# Fitting a minibinder to a Rhizobium PaaA-like domain

The starting design is a 66-residue minibinder that lays a strand and a helix against its target, a PaaA-like N-terminal domain-containing protein from Rhizobium.

Target sequence: MHYFKPSLKRSHQVFVAGDGSIWIGKDSGKSKKIIQSPPPWVTGLVSKLDGEHTIPRILSELKSERYDLTKCDVQDFVSALAGCGLIEES

Starting design: QLDIRFHWNKNGNLVPQFRGVSGALAEEAERLEEKLERMTADTSQAERDAFWRERRALYEKVEAAQ

Backbone model:
């Protein structure tokens, strides 16, 4: 999938649990997508899915924050979330 | 209602897994997971893009079946 400025659906909330997993869902505890044991860069990536960052900019900013990731990591992550109905379609 | 968990496999690929799906849709999900487990750094971007389009089509089938 090709996304210019990917954005999480506004209907979804993001919660970082005490064990480090990332929970994304519409209602607390009902329908949930859980990212288990994410690499350190994932929280930063999720925070940049706001409709205002291109994929190259997301990668550049995360690399400047000293994370070790590739363009494929960003593209695959966005595609995986989109494939689970979590990304706004425009 | 649709519970999905993501983890990274040993090749560093992000793997989405449905929870509570059975039958033909679960079999299709297993085939896609096996395909994803075979993807490596040598897998082309075109092949990766085709995979994620196929995975999205599966998600839409599962969601419609809920």
């Amino acid at each position: 999938m090709h996304y210019f400025k990917p954005s999480l659906k506004r209907s979804h909330q993001v919660f970082v649990a005490g064990d480090g997993s990332i929970w994304i869902g519409k209602d607390s505890g009902k329908s949930k997508k859980i990212i288990q044991s994410p690499p350190p860069w994932v929280t930063g990536l999720v925070s940049k899915l706001d409709g205002e960052h291109t994929i190259p900019r997301i990668l550049s900013e995360l690399k400047s924050e000293r994370y070790d990731l590739t363009k494929c990591d960003v593209q695959d992550f966005v595609s995986a979330l989109a494939g689970c109905g979590l990304i706004e379609e425009s | 209602q649709l519970d999905i968990r993501f983890h990274w496999n040993k090749n560093g690929n992000l793997v989405p897994q449905f929870r509570g799906v059975s039958g033909a849709l679960a079999e299709e999900a297993e085939r896609l997971e096996e395909k994803l487990e075979r993807m490596t750094a040598d897998t082309s971007q075109a092949e990766r893009d085709a995979f994620w389009r196929e995975r999205r089509a599966l998600y839409e089938k599962v969601e419609a079946a809920q």

The binder's first strand pairs with the target's backbone at K32, I34 and Q36. Binder residues I4, F6, W8 and L14 cover a largely hydrophobic surface between that stretch and a target helix. The binder's second helix follows the target helix, with salt bridges to target D76 and, farther along, E89.

All structures and binding effects here are model predictions, so experiments might disagree. Each variant mutates the template, meaning the best design so far. Residues belong to the binder unless marked as the target's.

## The target helix and the paired strands

Q: R48, on the second helix, forms a salt bridge with target D76. What does R48A do?

A: Predicted binding is greatly reduced, and the model cannot place the binder with confidence. The charge pair probably helps anchor the helix.

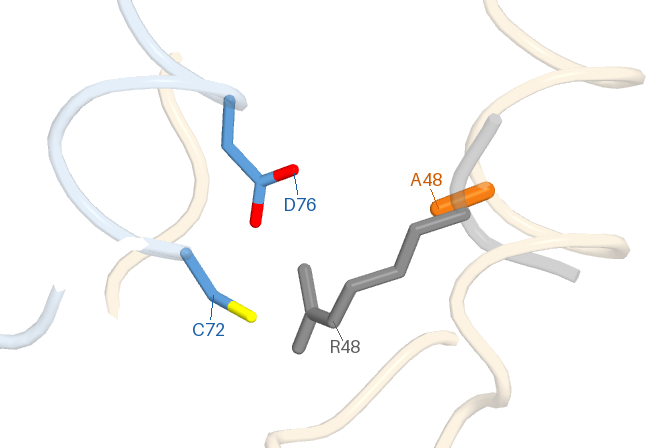
R48A beside target C72 and D76, with the old side chain gray, the new one orange and target residues blue. Only one of the repeated predictions is pictured each time, with dashes for its possible hydrogen bonds; the discussion ignores those that don't recur across predictions.

Q: I4 pairs with the backbone of target K32 and I34 and rests against target K33 and C84. How does I4A fare?

A: It ranks lower. The pairing survives, but the C84 contact goes, as does R5's contact with target Q36. Alanine seems too short to reach the target helix.

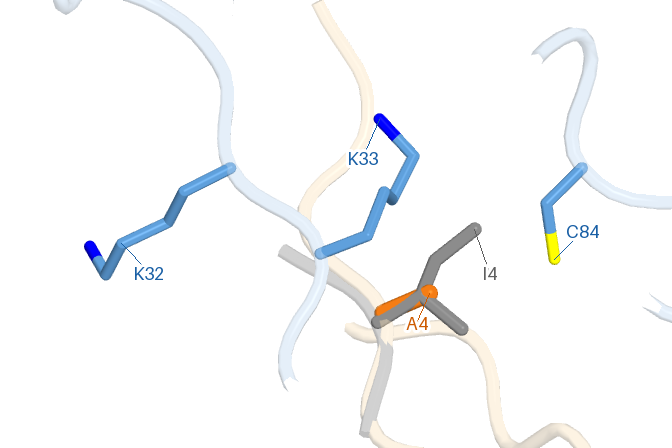
I4A with target K32, K33 and C84.

Q: Near I4, F6 nestles among target K33, I35, A80, L81 and C84, while Q45 on the second helix grazes target C72 and Q75. What about I4L, F6Y and Q45M together?

A: This variant is much less likely to bind, by the model, and has no reliable placement. Burying a tyrosine hydroxyl could be costly, though the three effects cannot be separated.

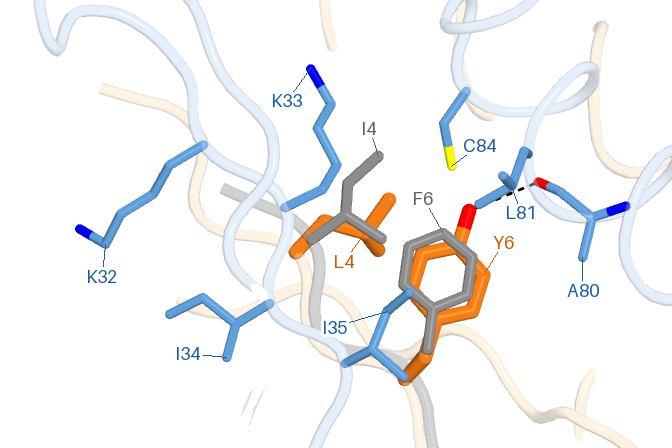
F6Y and I4L amid target K33, I35, A80, L81 and C84.

Q: N13, on the second strand, has no lasting contact with the target. Does N13A matter?

A: Predicted binding is reduced. Yet W8 gains a hydrogen bond to the backbone of target Q36 and a contact with target W41, and P16 meets target C84. These contacts do not explain the drop.

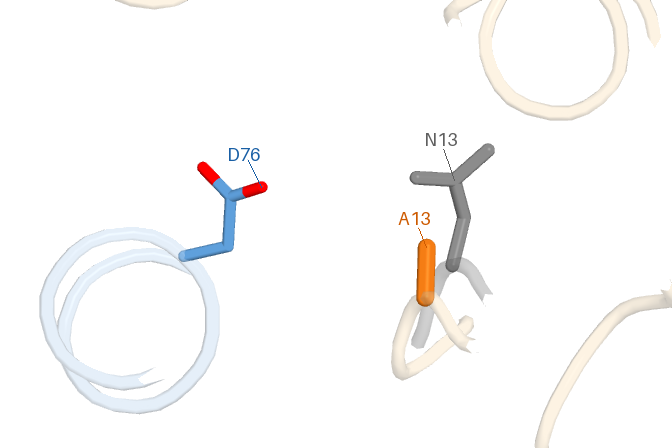
N13A, shown with target D76.

## The edges of the interface

Q: L2, in the opening loop, hydrogen-bonds through its backbone to target S31. R5 lies against target I34 and Q36, and R48 pairs with target D76. What follows from L2I, R5D and R48W?

A: The combination ranks lower. I2 adds a backbone hydrogen bond to target K33, and F6 and P16 gain packing, but D5 only skims its neighbors and W48 has no stable partner. The losses plausibly outweigh the gains.

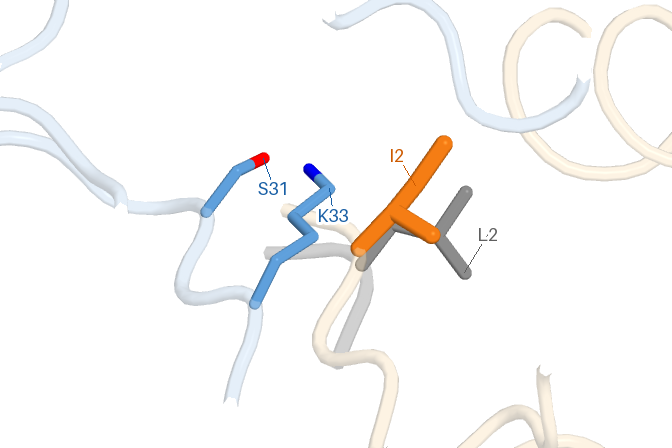
L2I with target S31 and K33.

Q: Y59, on the second helix, covers target G83, C84 and G85 and hydrogen-bonds to the backbone of C84. How does Y59W compare?

A: The model finds it less likely to bind. Tryptophan covers the same residues without the hydrogen bond, suggesting that tyrosine's hydroxyl or smaller ring better suits the end of the target helix.

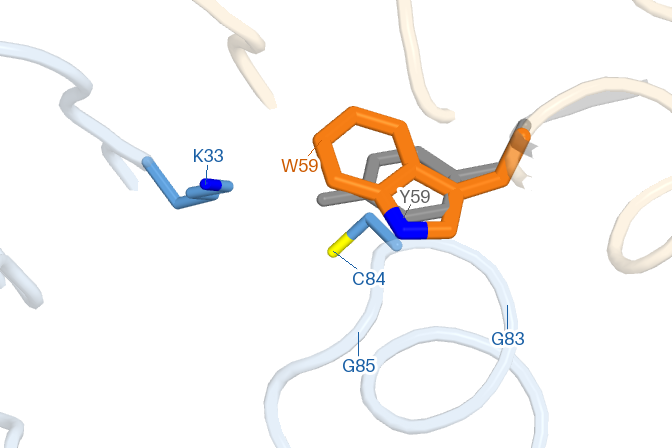
Y59W beside target K33, G83, C84 and G85.

Q: What does L2I do alone, at the position whose backbone bonds to target S31?

A: Predicted binding is improved, and this becomes the template. I2 keeps that bond and adds one to target K33. Its branching close to the backbone may favor an extended shape that suits strand pairing.

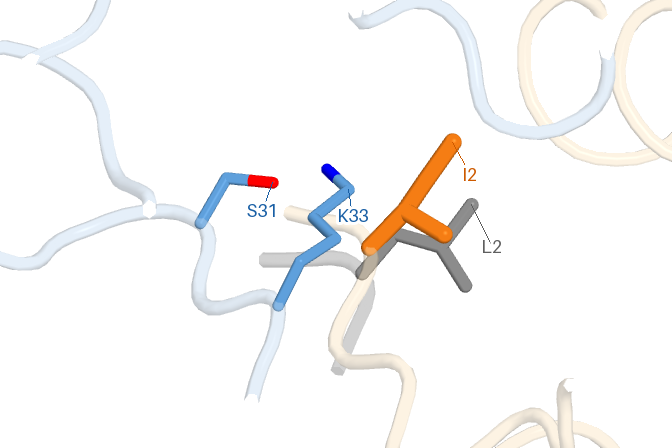
L2I next to target S31 and K33.

## The face of the second helix

Q: In the template, W52 sits against target S79 and A80. What happens with W52Y?

A: It ranks far lower. Tyrosine keeps both contacts, but I2 and D3 lose hydrogen bonds to target K33 and K32, and F6 trades target A80 for L86. In this background, the smaller ring may change how the binder sits.

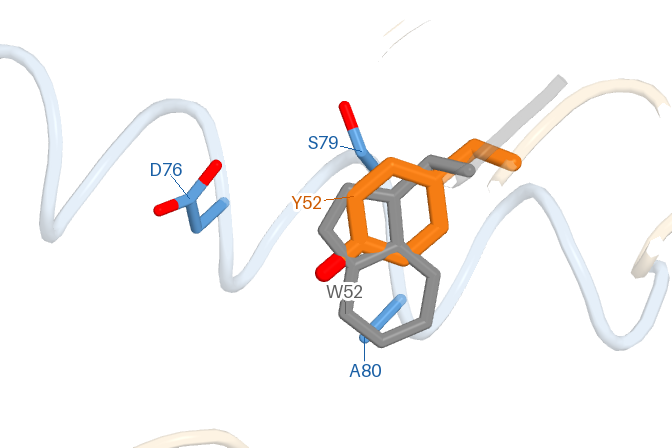
W52Y with target D76, S79 and A80.

Q: R56 touches target G83 and forms a salt bridge with target E89. Q1 brushes target K30 and S31, and D49 brushes target M1 and H2. What do Q1R, D49N and R56M do?

A: They sharply reduce predicted binding. M56 lies against target M1, A82 and G83 without the salt bridge, R1 finds no regular partner, and I2 and D3 lose hydrogen bonds. No single mutation can be blamed.

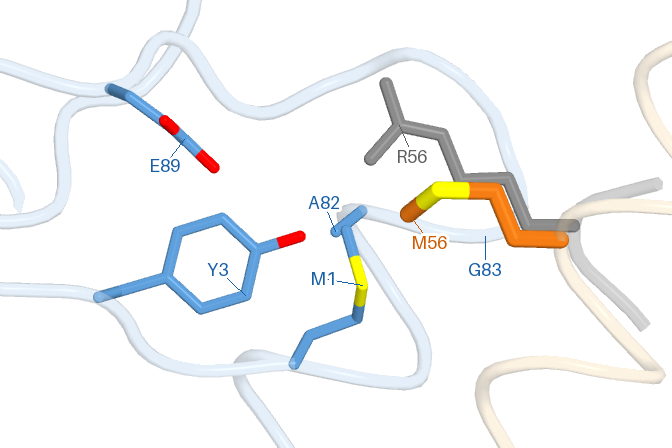
R56M among target M1, Y3, A82, G83 and E89.

## The first strand and the hydrophobic center

Q: R5 leans on target I34 and Q36. Does R5Y change anything?

A: Predicted binding is essentially unchanged, so the template stays. Tyrosine touches the same pair, suggesting that this position needs no positive charge. Nearby, D3 gains a salt bridge with target K32, while I2 loses its bond to target K33.

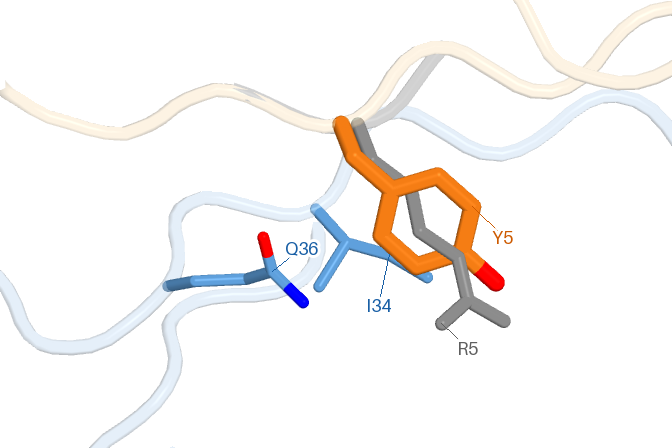
R5Y against target I34 and Q36.

Q: D3 hydrogen-bonds to the backbone of target K32, F6 fills the hydrophobic center, and R53 makes no consistent contact. How do D3R, F6L and R53A fare?

A: The variant ranks much lower, and its docking is uncertain. Leucine may underfill the center, or R3 may be repelled by the target's lysines, but neither effect is isolated.

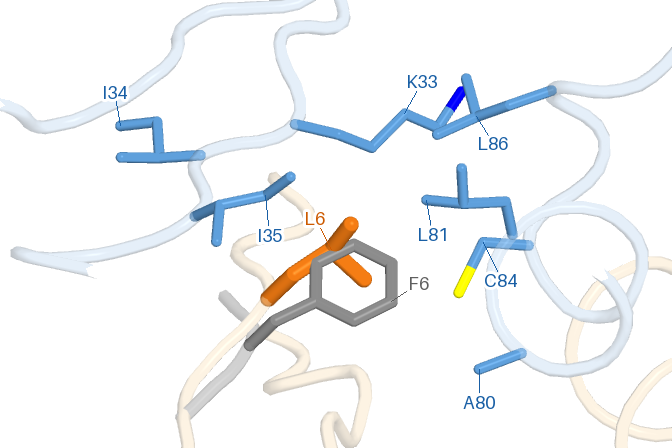
F6L amid target I35, A80, L81, C84 and L86.

Q: Beside F6's central site, W8 contacts target I35, P38, P39, V42 and F77, and W52 meets target S79 and A80. What comes of F6T, W8L and W52V?

A: Binding becomes far less likely, by the model, with no dependable arrangement of the chains. Shrinking three aromatic residues at once probably removes too much packing surface.

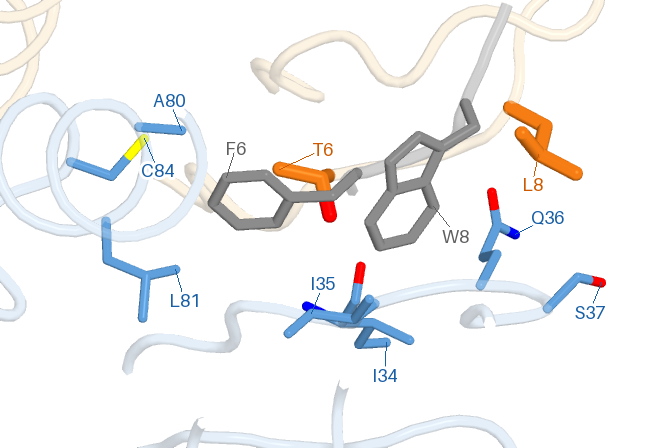
W8L and F6T laid onto the earlier design's pose, with target I35, Q36, A80, L81 and C84.

Q: D3 and Y59 bond to the backbone of target K32 and C84, respectively, while H7 just reaches target Q36. What about D3S, H7Q and Y59L?

A: Predicted binding is strongly reduced, and no convincing complex emerges. Losing the ring that covers target G83 through G85 may contribute, although the strand mutations could too.

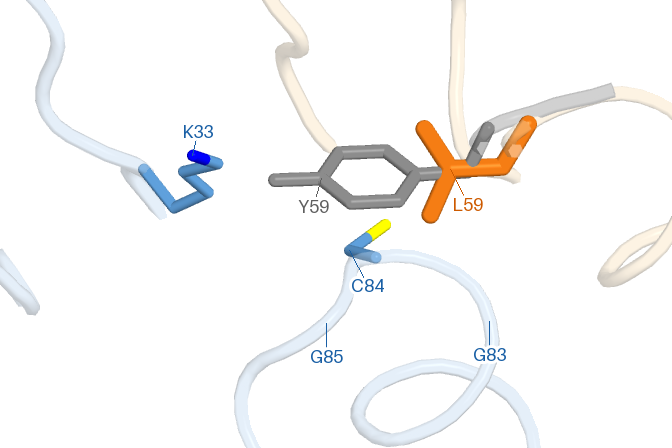
Y59L with target K33, G83, C84 and G85.

## Around target D76 and the proline loop

Q: Q45 lightly touches target C72, Q75 and D76, W52 rests on target S79 and A80, and R55 skims target G83 and C84. What do Q45R, W52Y and R55Q do together?

A: Predicted binding is greatly improved, and all three enter the template. R45 forms a salt bridge with target D76, Y52 keeps the old contacts, and Q55 settles against target G83.

W52Y alone ranks far lower with similar losses along the strand, so those losses cannot by themselves explain that result. One or both companion mutations evidently make the difference, perhaps through the added charge pair.

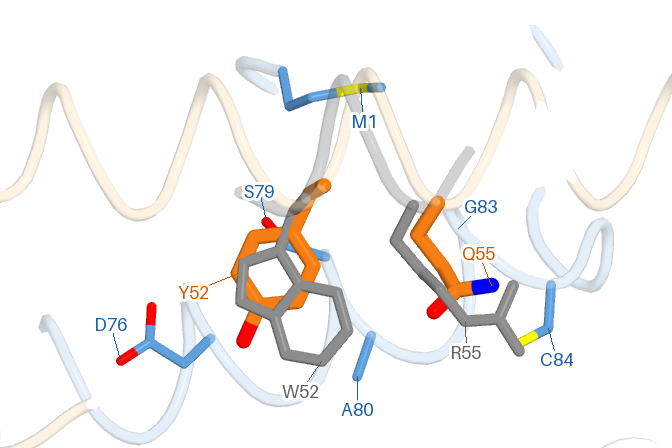
W52Y and R55Q with target D76, S79, A80, G83 and C84.

Q: R5 contacts target I34 and Q36, W8 meets target P38, P39, V42 and F77, and A24 on the first helix has no steady partner. How do R5Y, W8F and A24P compare?

A: The variant ranks higher and becomes the template. Y5 and F8 retain their neighbors, F8 adds target W41, and D3 regains its bond to target K32. Phenylalanine may fit this nonpolar patch better, but its contribution is not isolated.

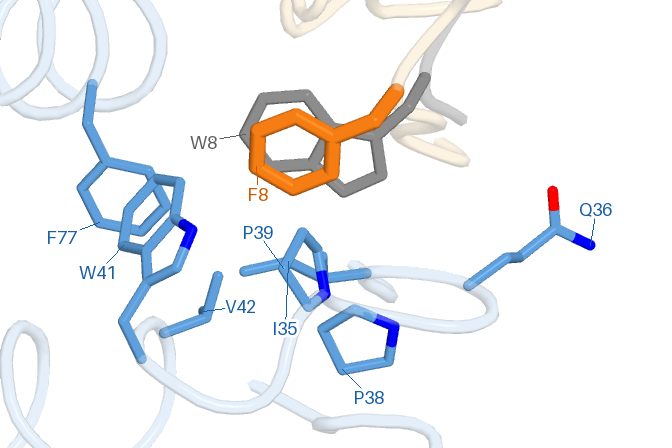
W8F among target P38, P39, W41, V42 and F77.

Q: I4 lies against target K33 and C84, R45 pairs with target D76, and the terminal Q66 grazes target S31. What is the effect of I4F, R45T and Q66L?

A: The model rates binding much less likely. F4 keeps the strand pairing but loses target C84, T45 and L66 make no lasting contact, and F6 loses target L81 and L86. A bulky F4 and the missing salt bridge are both plausible causes.

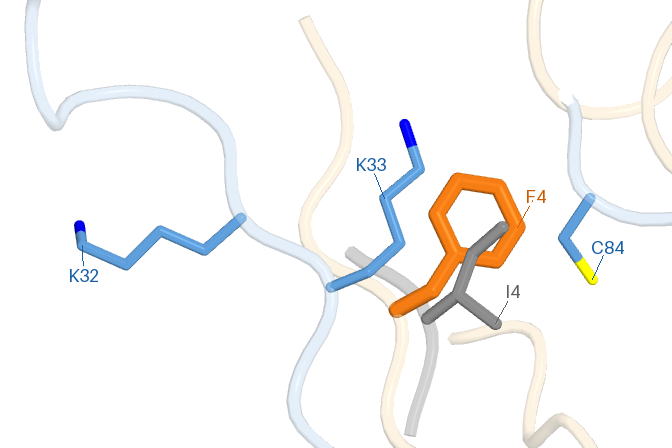
I4F beside target K32, K33 and C84.

Q: R56 pairs with target E89, bonds to the backbone of target A82 and touches target G83, but also sits near the positive target K9. What does R56N do?

A: Predicted binding is about the same, and the template keeps R56. Asparagine retains the A82 and G83 contacts and adds a backbone hydrogen bond with G83. That bond and relief from charge repulsion may offset the lost salt bridge.

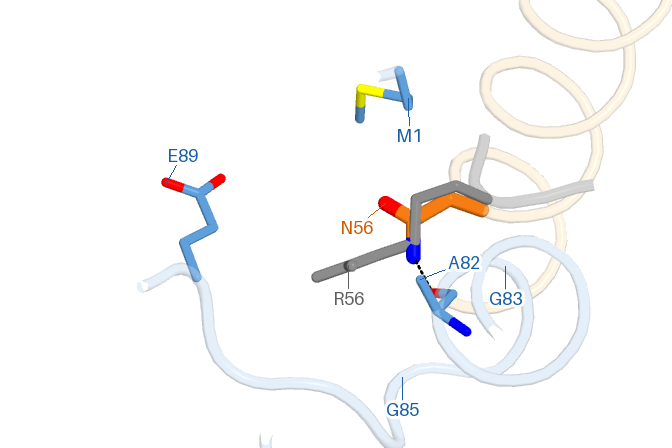
R56N with target M1, A82, G83, G85 and E89.

## The whole interface

The best design carries L2I, R5Y, W8F, A24P, Q45R, W52Y and R55Q. It ranks far above the start, with a confidently predicted interface.

Final design: QIDIYFHFNKNGNLVPQFRGVSGPLAEEAERLEEKLERMTADTSRAERDAFYREQRALYEKVEAAQ

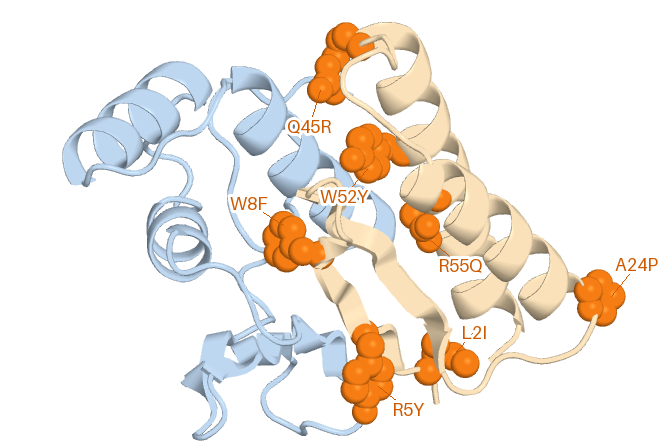
The final complex, with the target pale blue, the binder pale orange and side chains that differ from the start as orange spheres.

The predictions favor a strand paired with target K32, I34 and Q36, carrying well-fitted hydrophobic side chains. Isoleucine is preferred at binder positions 2 and 4; at 4, both alanine and phenylalanine lose contact with target C84. F6 fills the center, an aromatic ring at 8 covers the target's proline loop, and L14 meets target F77 and A80. Position 5 accepts arginine or tyrosine.

On the second helix, the model favors positive charge facing target D76, supplied by R48 and R45, and tyrosine at 59 over target C84 and G85. Position 52 stays aromatic, with tyrosine favored only in the company of R45 and Q55. Position 56 takes arginine or asparagine, both able to hydrogen-bond to the target's backbone.

The predictions argue against removing R48, trimming I4, enlarging Y59 or making the innocuous-looking N13A. Every variant that replaces F6 also ranks far lower, though always alongside other mutations.